Designing a minibinder against a bacterial DUF3768 domain-containing protein

How does a small protein hold on to a surface that is part exposed backbone, part hydrocarbon and part positive charge? That is the problem posed by this site on a bacterial DUF3768 domain-containing protein, where a strand edge lies beside a helix, with arginines around both. The structures and binding effects we will discuss are all computed, and none is measured.

Here is the target: MNTEEITKIAALNDEYRRGTRFTVTRGVQEVIDFLGLIQAVRDYANFNEDNDPYGEHAFGKLDWYEETIYWKIDYYDQMLETWHSPLSPDCHRVLTIMLAEEY

And here is our starting binder, 80 residues long: MKPLSIDEVDRLLERLSGDSEVKEYLKFSPDELTITFFENEDGNLVVLIEYIDEDGNKVIYTFEFDPDLNLVSVKVVVLR

Co-folded model of the target and the binder:
């Protein structure tokens, strides 16, 4: 995959993360200032070669009070049977926010 | 259904942060919640919350707010 394609994937993932749909785990539901955490994930920008080696912006880690939080974007087809390109308009993204110990 | 802007979602999140009403409806924290924000055909803002309960039923809560962010309805549907 070339740099232009990776840049497009990152932009699509950034747009999706700031969008209108996401999933949270049990541990995340009970954190201090749960809704503030959701906003922090939406504003997340701490990408570098150590934590985002493929440059896709599909995973992140942040500290939230005494918790370590992970978030990730997974790519599915509608039938969950085959991989779908993250560049495809038919790709179904799922954003999940979880505690590090729930990963 | 119309997708909300980033600003509209941020306003809804701020409105919810000072209100325990949503948390009251989710006292039995499920393994995962899926949360969706959208604007309905009446121009009201909707927070949709979906999960699978301990019996395997799909539960759907719909919180509807008017454009001034007053709560106008709460609905629950259980799909067996």
């Amino acid at each position: 995959m070339n740099t232009e394609e990776i840049t497009k994937i990152a932009a699509l993932n950034d747009e999706y993360r700031r969008g209108t749909r996401f999933t949270v785990t049990r541990g995340v539901q009970e954190v201090i200032d749960f809704l503030g955490l959701i906003q922090a994930v939406r504003d997340y920008a701490n990408f570098n070669e150590d934590n985002d080696p493929y440059g896709e912006h599909a995973f992140g880690k942040l500290d939230w009070y005494e918790e370590t939080i992970y978030w990730k974007i997974d790519y599915y087809d509608q039938m969950l049977e085959t991989w779908h390109s993250p560049l495809s308009p038919d790709c179904h993204r799922v954003l999940t926010i979880m505690l590090a110990e729930e990963y | 259904m119309k997708p909300l802007s980033i600003d509209e979602v941020d306003r809804l999140l701020e409105r919810l942060s000072g209100d325990s009403e949503v948390k009251e409806y989710l006292k039995f924290s499920p393994d995962e919640l899926t949360i969706t924000f959208f604007e309905n055909e009446d121009g009201n803002l909707v927070v949709l919350i979906e999960y699978i309960d301990e019996d395997g039923n799909k539960v759907i809560y719909t919180f509807e707010f008017d454009p001034d962010l007053n709560l106008v309805s709460v609905k629950v549907v259980v799909l067996r």

The binder's first strand pairs with the target's backbone at Thr20, Phe22 and Val24, while its first helix lies against the target's Leu35, Ile38 and Arg42. Every edit is to the binder, and each design is built on the running best and compared with it.

We begin with aspartate 10 to glutamate, proline 30 to alanine and glutamate 50 to aspartate. Under these edits, predicted affinity goes up. In the helix, Asp10 forms a salt bridge with the target's Arg42; the longer glutamate instead pairs with its Arg18 and hydrogen-bonds to its Gln39, although it comes near the like-charged Asp43. Loop position 30 keeps its backbone hydrogen bond to the target's Gln29, and position 50, in the second strand, gives up a salt bridge to its Arg21. The extra reach at 10 may help, but we cannot divide the credit. All three edits carry forward.

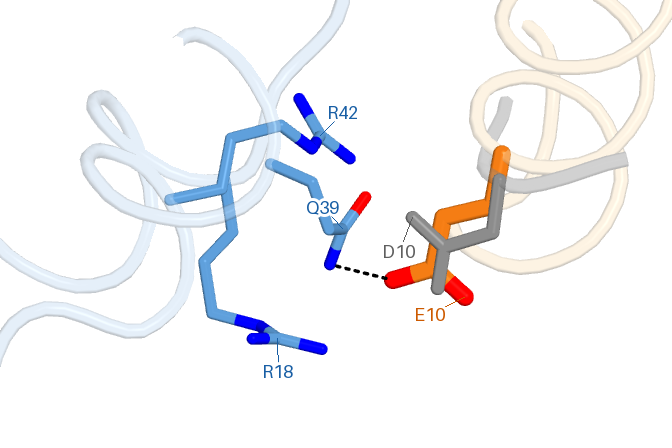
Aspartate 10 to glutamate, with the old side chain gray, the new one orange, and the target's Arg18, Gln39 and Arg42 blue. Only one of the repeated predictions is pictured each time, with dashes for its possible hydrogen bonds; the text follows the consensus of the predictions, so the two can differ.

The isoleucine 35 to leucine variant shows essentially unchanged predicted binding. Either residue in this first-strand position pairs with the backbone of the target's Phe22 and rests against it, so moving the branch seems to matter little. We keep isoleucine.

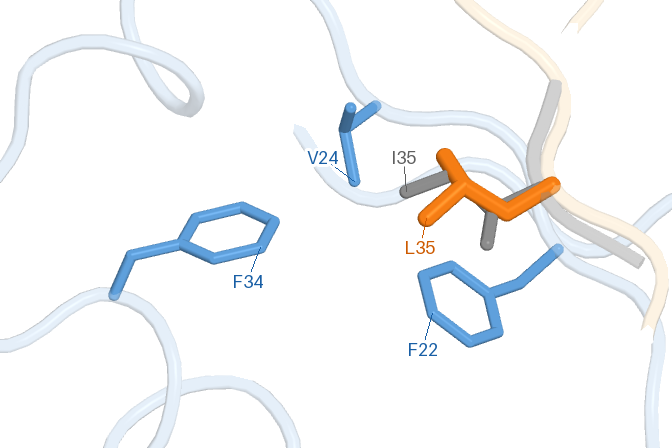
Isoleucine 35 to leucine, with the target's Phe22, Val24 and Phe34.

The thing to know about glutamate 10 to alanine, aspartate 31 to asparagine and glutamate 32 to serine is that together they weaken the predicted interaction. Alanine cannot make the glutamate's bonds to the target's Arg18 and Gln39. Asn31, in the loop, keeps the backbone bond to the target's Arg26 but loses the salt bridge, and Ser32 only grazes its Thr23. Removing acids near arginines is a plausible cause, and we leave these edits behind.

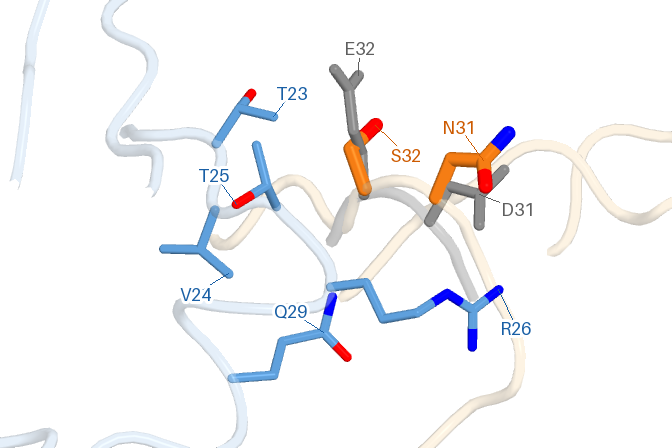
Aspartate 31 to asparagine and glutamate 32 to serine, with the target's Thr23, Val24, Thr25, Arg26 and Gln29.

Next we examine valine 9 to tyrosine, leucine 33 to glutamine and isoleucine 35 to tryptophan, and the result is a large predicted loss. The original side chains lie against the target's Thr20 and Arg42, its Gln29, and its Phe22, respectively. The variant cannot be placed reliably, so crowding by the rings and the added polarity at 33 remain guesses.

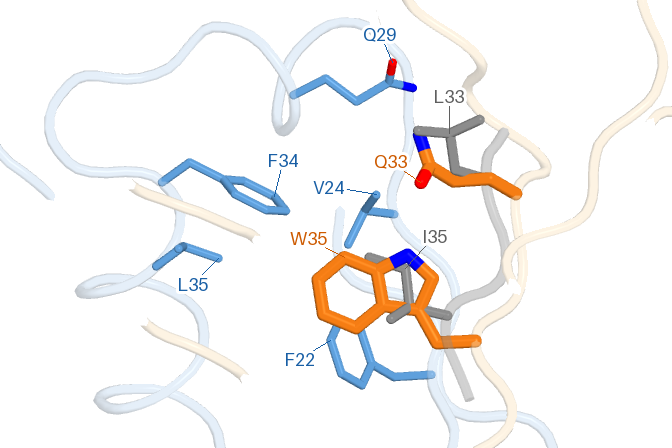
Isoleucine 35 to tryptophan and leucine 33 to glutamine, overlaid on the earlier pose, with the target's Phe22, Val24, Gln29, Phe34 and Leu35.

Predicted affinity for the design with glutamate 32 to glycine, isoleucine 35 to tyrosine and phenylalanine 37 to leucine falls sharply. Again there is no trustworthy complex. All three sit in the pairing strand: glycine may loosen it, tyrosine may crowd the target's Phe22, and leucine removes the ring that covers its Thr20 and Phe22.

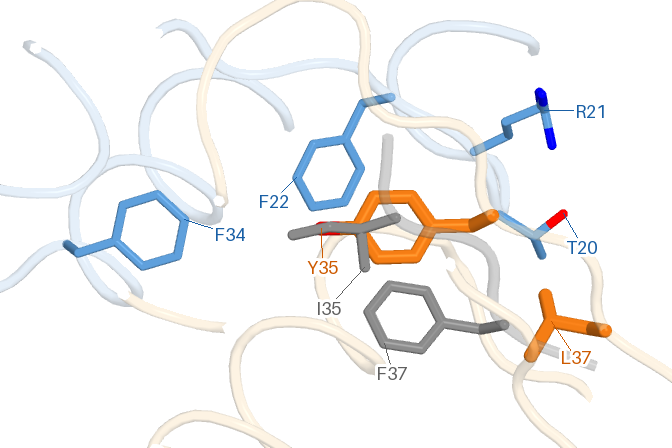
Phenylalanine 37 to leucine and isoleucine 35 to tyrosine, overlaid on the earlier pose, with the target's Thr20, Arg21, Phe22 and Phe34.

Under glutamate 10 to tyrosine, leucine 13 to phenylalanine and threonine 34 to aspartate, predicted affinity drops steeply. The edits replace the partner of the target's Arg18, a leucine against its Ile38, and a threonine bonded to its Thr23. Perhaps the helix cannot accommodate the rings, but with the binding geometry uncertain we cannot tell.

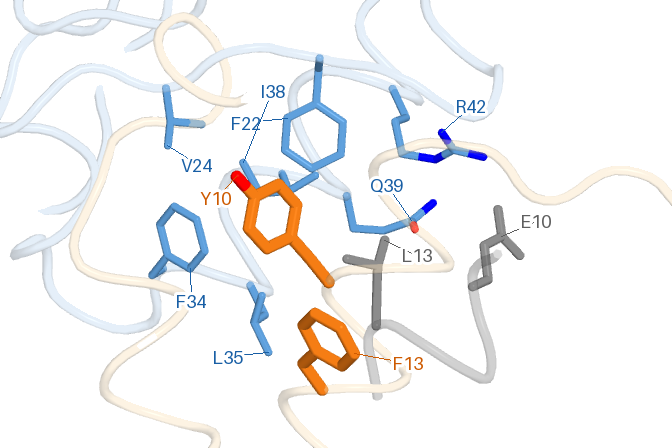
Glutamate 10 to tyrosine and leucine 13 to phenylalanine, overlaid on the earlier pose, with target residues including Leu35, Ile38, Gln39 and Arg42.

The variant with leucine 4 to asparagine, leucine 16 to tryptophan and serine 17 to methionine shows greatly reduced predicted binding. Beforehand, loop residue Leu4 just brushes the target's Thr20, while Leu16 skims its Leu35 and Ser17 rests on it. Added bulk there could push the helices apart, though no dependable pose emerges to show it. The first design remains the running best.

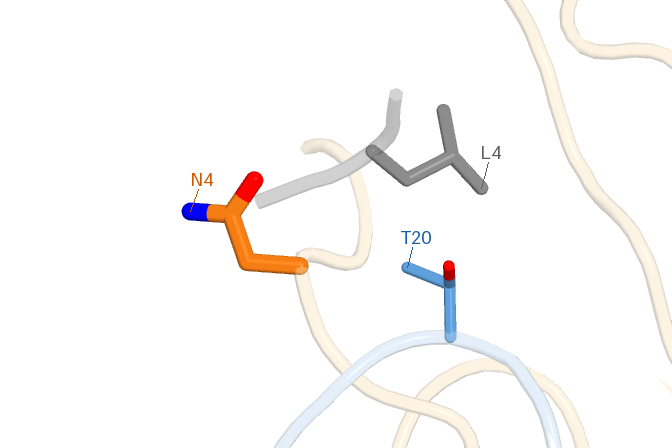
Leucine 4 to asparagine, overlaid on the earlier pose, with the target's Thr20.

What matters about alanine 30 to leucine is that it greatly weakens the predicted interaction. The backbone bond to the target's Gln29 survives, and the binder's Ser29 even regains one to its Arg26, while the binder's Ile6 leaves its Arg18. These contacts hardly explain so large a loss. Alanine stays.

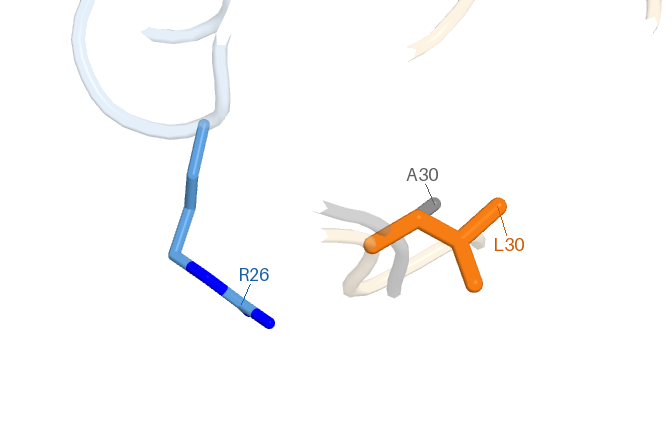
Alanine 30 to leucine, with the target's Arg26.

When we examine threonine 36 to aspartate, the result is a predicted loss. This is surprising, because a hydrogen bond to the target's Arg21 becomes a salt bridge. Aspartate is less suited to a strand than threonine, which may outweigh the charge pairing. We keep threonine.

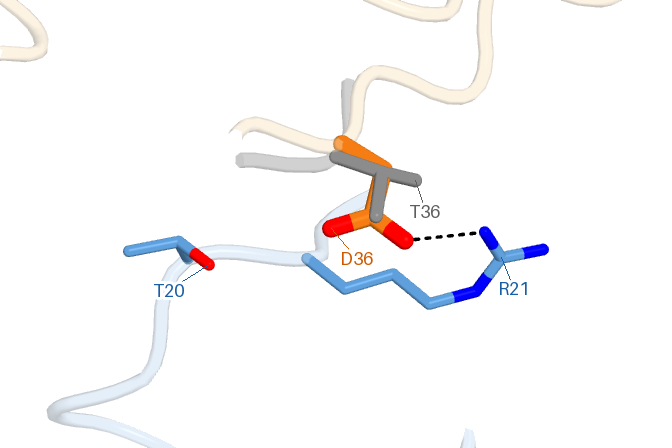
Threonine 36 to aspartate, with the target's Thr20 and Arg21.

Predicted affinity for the leucine 13 to tyrosine variant goes down. Leucine sits against the target's Ile38, whereas tyrosine lies on its Phe34 and Leu35, and the binder's Ile6 and Val9 lose earlier contacts. The ring probably shifts the helix, so we retain leucine.

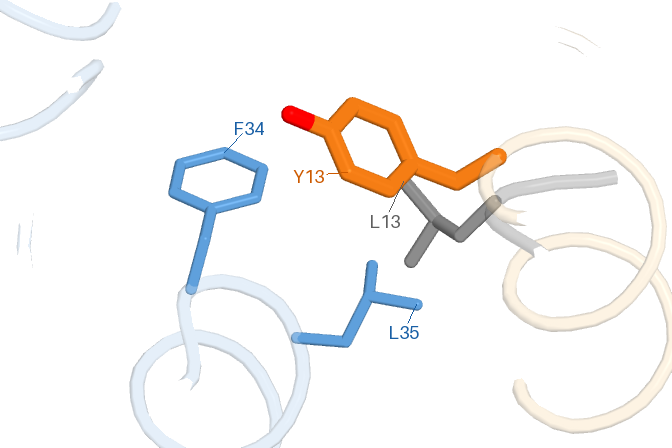
Leucine 13 to tyrosine, with the old binder overlaid on the new pose beside the target's Phe34 and Leu35.

Under glutamate 54 to aspartate, predicted affinity rises. This loop glutamate has no consistent partner, but aspartate forms a salt bridge with the target's Arg26, already engaged by the binder's Asp31. The shorter side chain may hold the same charge in a better place. The binder's helix also adds contacts with the target's Leu35, Gln39 and Arg42. This becomes the running best.

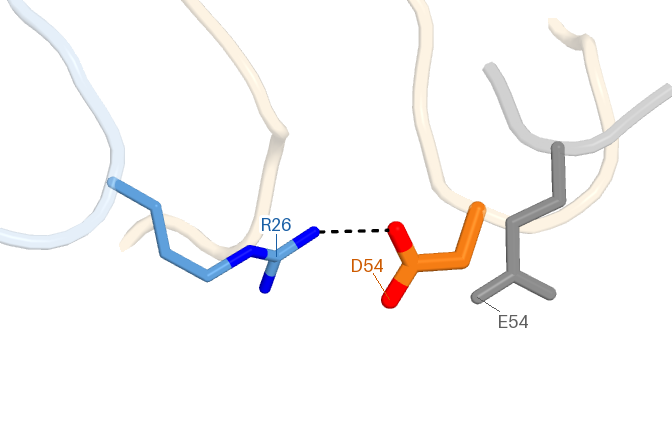
Glutamate 54 to aspartate, with the target's Arg26.

The leucine 33 to isoleucine variant shows reduced predicted binding. Both residues pair with the backbone of the target's Val24 and lie against its Val24 and Gln29, so the local contacts offer no explanation. Farther away, the helix loses contacts with the target's Gln39 and Arg42. The running best stands.

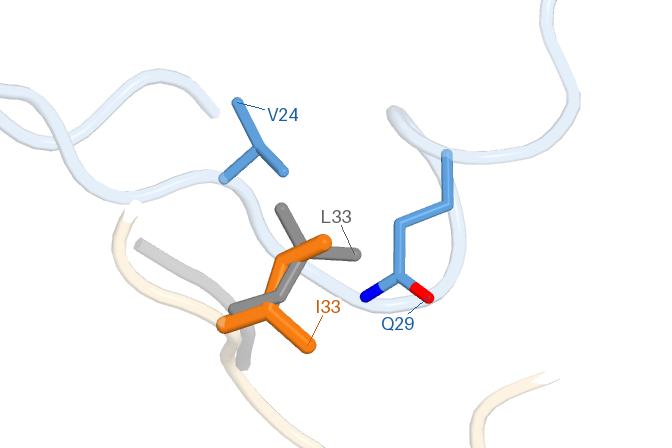
Leucine 33 to isoleucine, with the target's Val24 and Gln29.

The thing to know about valine 9 to glutamine is that it severely weakens the predicted interaction. Glutamine hydrogen-bonds to the target's Arg42, where valine simply rests against it, but the binder's Ile6 loses its hold on Arg18 and Arg42, and its Leu13 leaves the target's Ile38. A longer, polar side chain seems to unseat the helix. Valine stays.

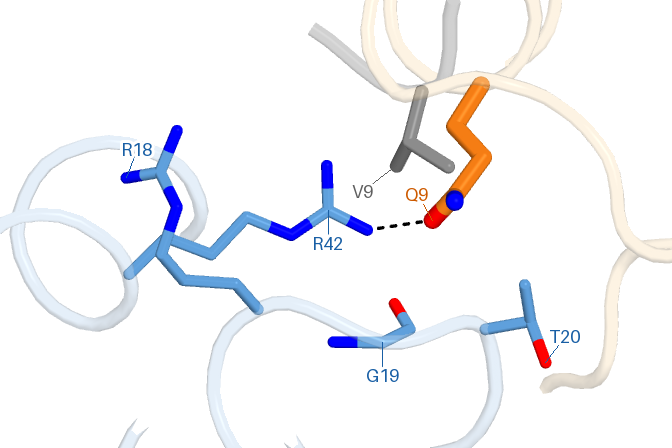
Valine 9 to glutamine, with the target's Arg18, Gly19, Thr20 and Arg42.

Now we examine leucine 4 to alanine, leucine 33 to isoleucine and threonine 34 to valine, and the result is a predicted gain. Position 4 remains marginal. Ile33 now also reaches the target's Phe34, and Val34 gives up the hydrogen bond to its Thr23 while staying against its Arg21. Isoleucine and valine both suit strands, which may help. But Ile33 alone fares worse, so the gain depends on its companions, and we carry all three forward.

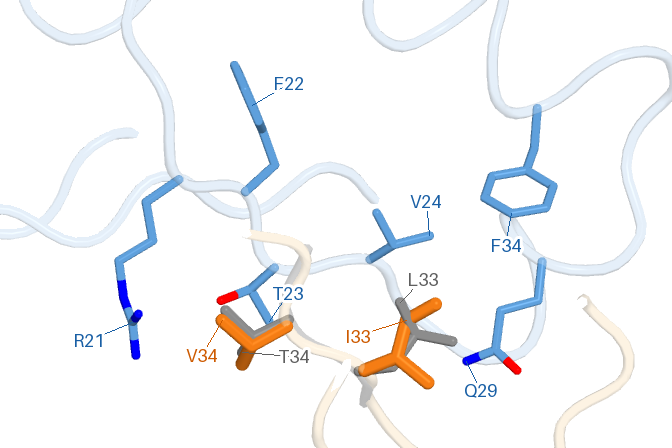
Leucine 33 to isoleucine and threonine 34 to valine, with the target's Arg21, Phe22, Thr23, Val24, Gln29 and Phe34.

Predicted affinity for the glutamate 32 to valine variant stays about the same. Valine keeps the contact with the target's Thr23 and adds its Thr25, suggesting that this position needs no charge. We keep glutamate.

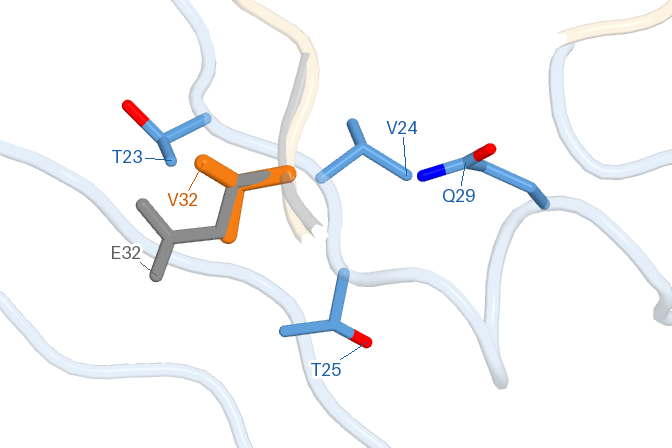
Glutamate 32 to valine, with the target's Thr23, Val24, Thr25 and Gln29.

Under glutamate 8 to glutamine, glutamate 32 to isoleucine and valine 78 to threonine, predicted affinity holds steady. Positions 8, in the helix, and 78, in the fourth strand, make no lasting target contact before or after, and isoleucine takes the glutamate's place against the target's Thr23. The running best is unchanged.

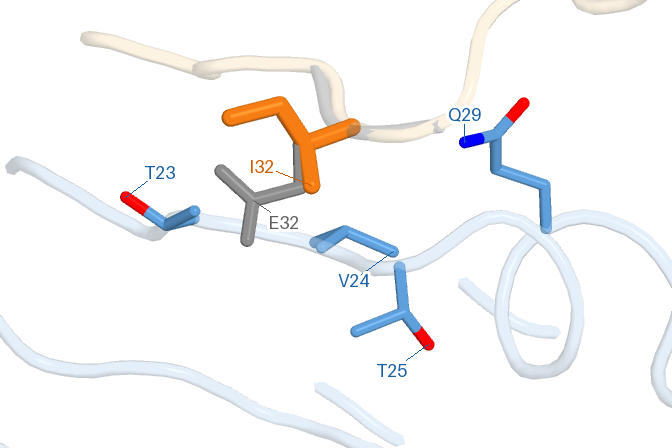
Glutamate 32 to isoleucine, with the target's Thr23, Val24, Thr25 and Gln29.

The variant with isoleucine 6 to leucine, leucine 26 to methionine and phenylalanine 37 to tyrosine shows much weaker predicted binding. Leu6 loses the isoleucine's contact with the target's Arg18 and its backbone bond to Arg42. Loop position 26 moves from the target's Leu35 to its Phe34, and Tyr37 keeps the phenylalanine's contacts. Looser helix packing or the added hydroxyl could be responsible, and we adopt none of these edits.

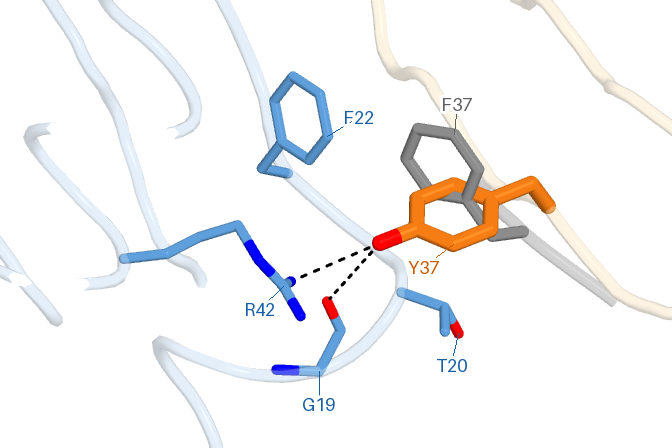
Phenylalanine 37 to tyrosine, with the target's Gly19, Thr20, Phe22 and Arg42.

The overall best, then, carries Ala4, Glu10, Ala30, Ile33, Val34, Asp50 and Asp54. It has a confidently modelled interface and is predicted to bind far better than the start.

Its sequence is: MKPASIDEVERLLERLSGDSEVKEYLKFSADEIVITFFENEDGNLVVLIDYIDDDGNKVIYTFEFDPDLNLVSVKVVVLR

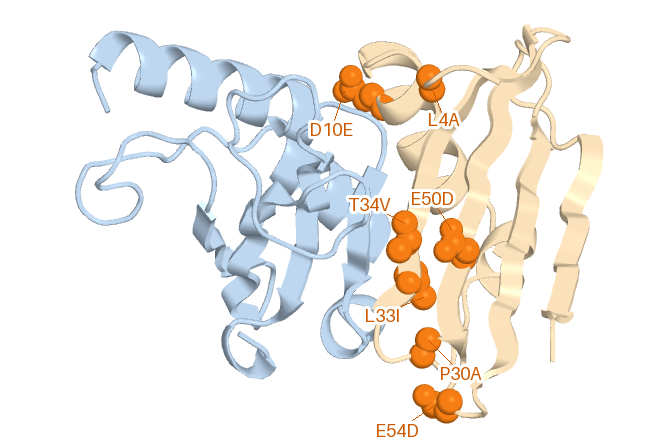
The whole final complex, with the target pale blue, the binder pale orange, and side chains that differ from the start as orange spheres.

So what does this target want? The predictions favor a binder strand that pairs with its edge and presents nonpolar side chains: isoleucine at 33 in the company of Val34 and Ala4, isoleucine or leucine at 35, and phenylalanine at 37. Threonine suits 36, while 32 accepts glutamate, valine or isoleucine. In the helix they favor aliphatic residues at 6, 9, 13 and 16, spanning the target's Arg18, Arg42, Ile38 and Leu35. Glutamate at 10 lies against the target's Gln39, and aspartates at 31 and 54 meet its Arg26.

The predictions argue against leucine at 30, glutamine at 9, tyrosine at 13 and aspartate at 36. New aromatic bulk also looks risky, though mostly from combined edits. Above all, they favor added polar bonds that leave the strand and helix well seated, since a new salt bridge alone is no promise of a better design.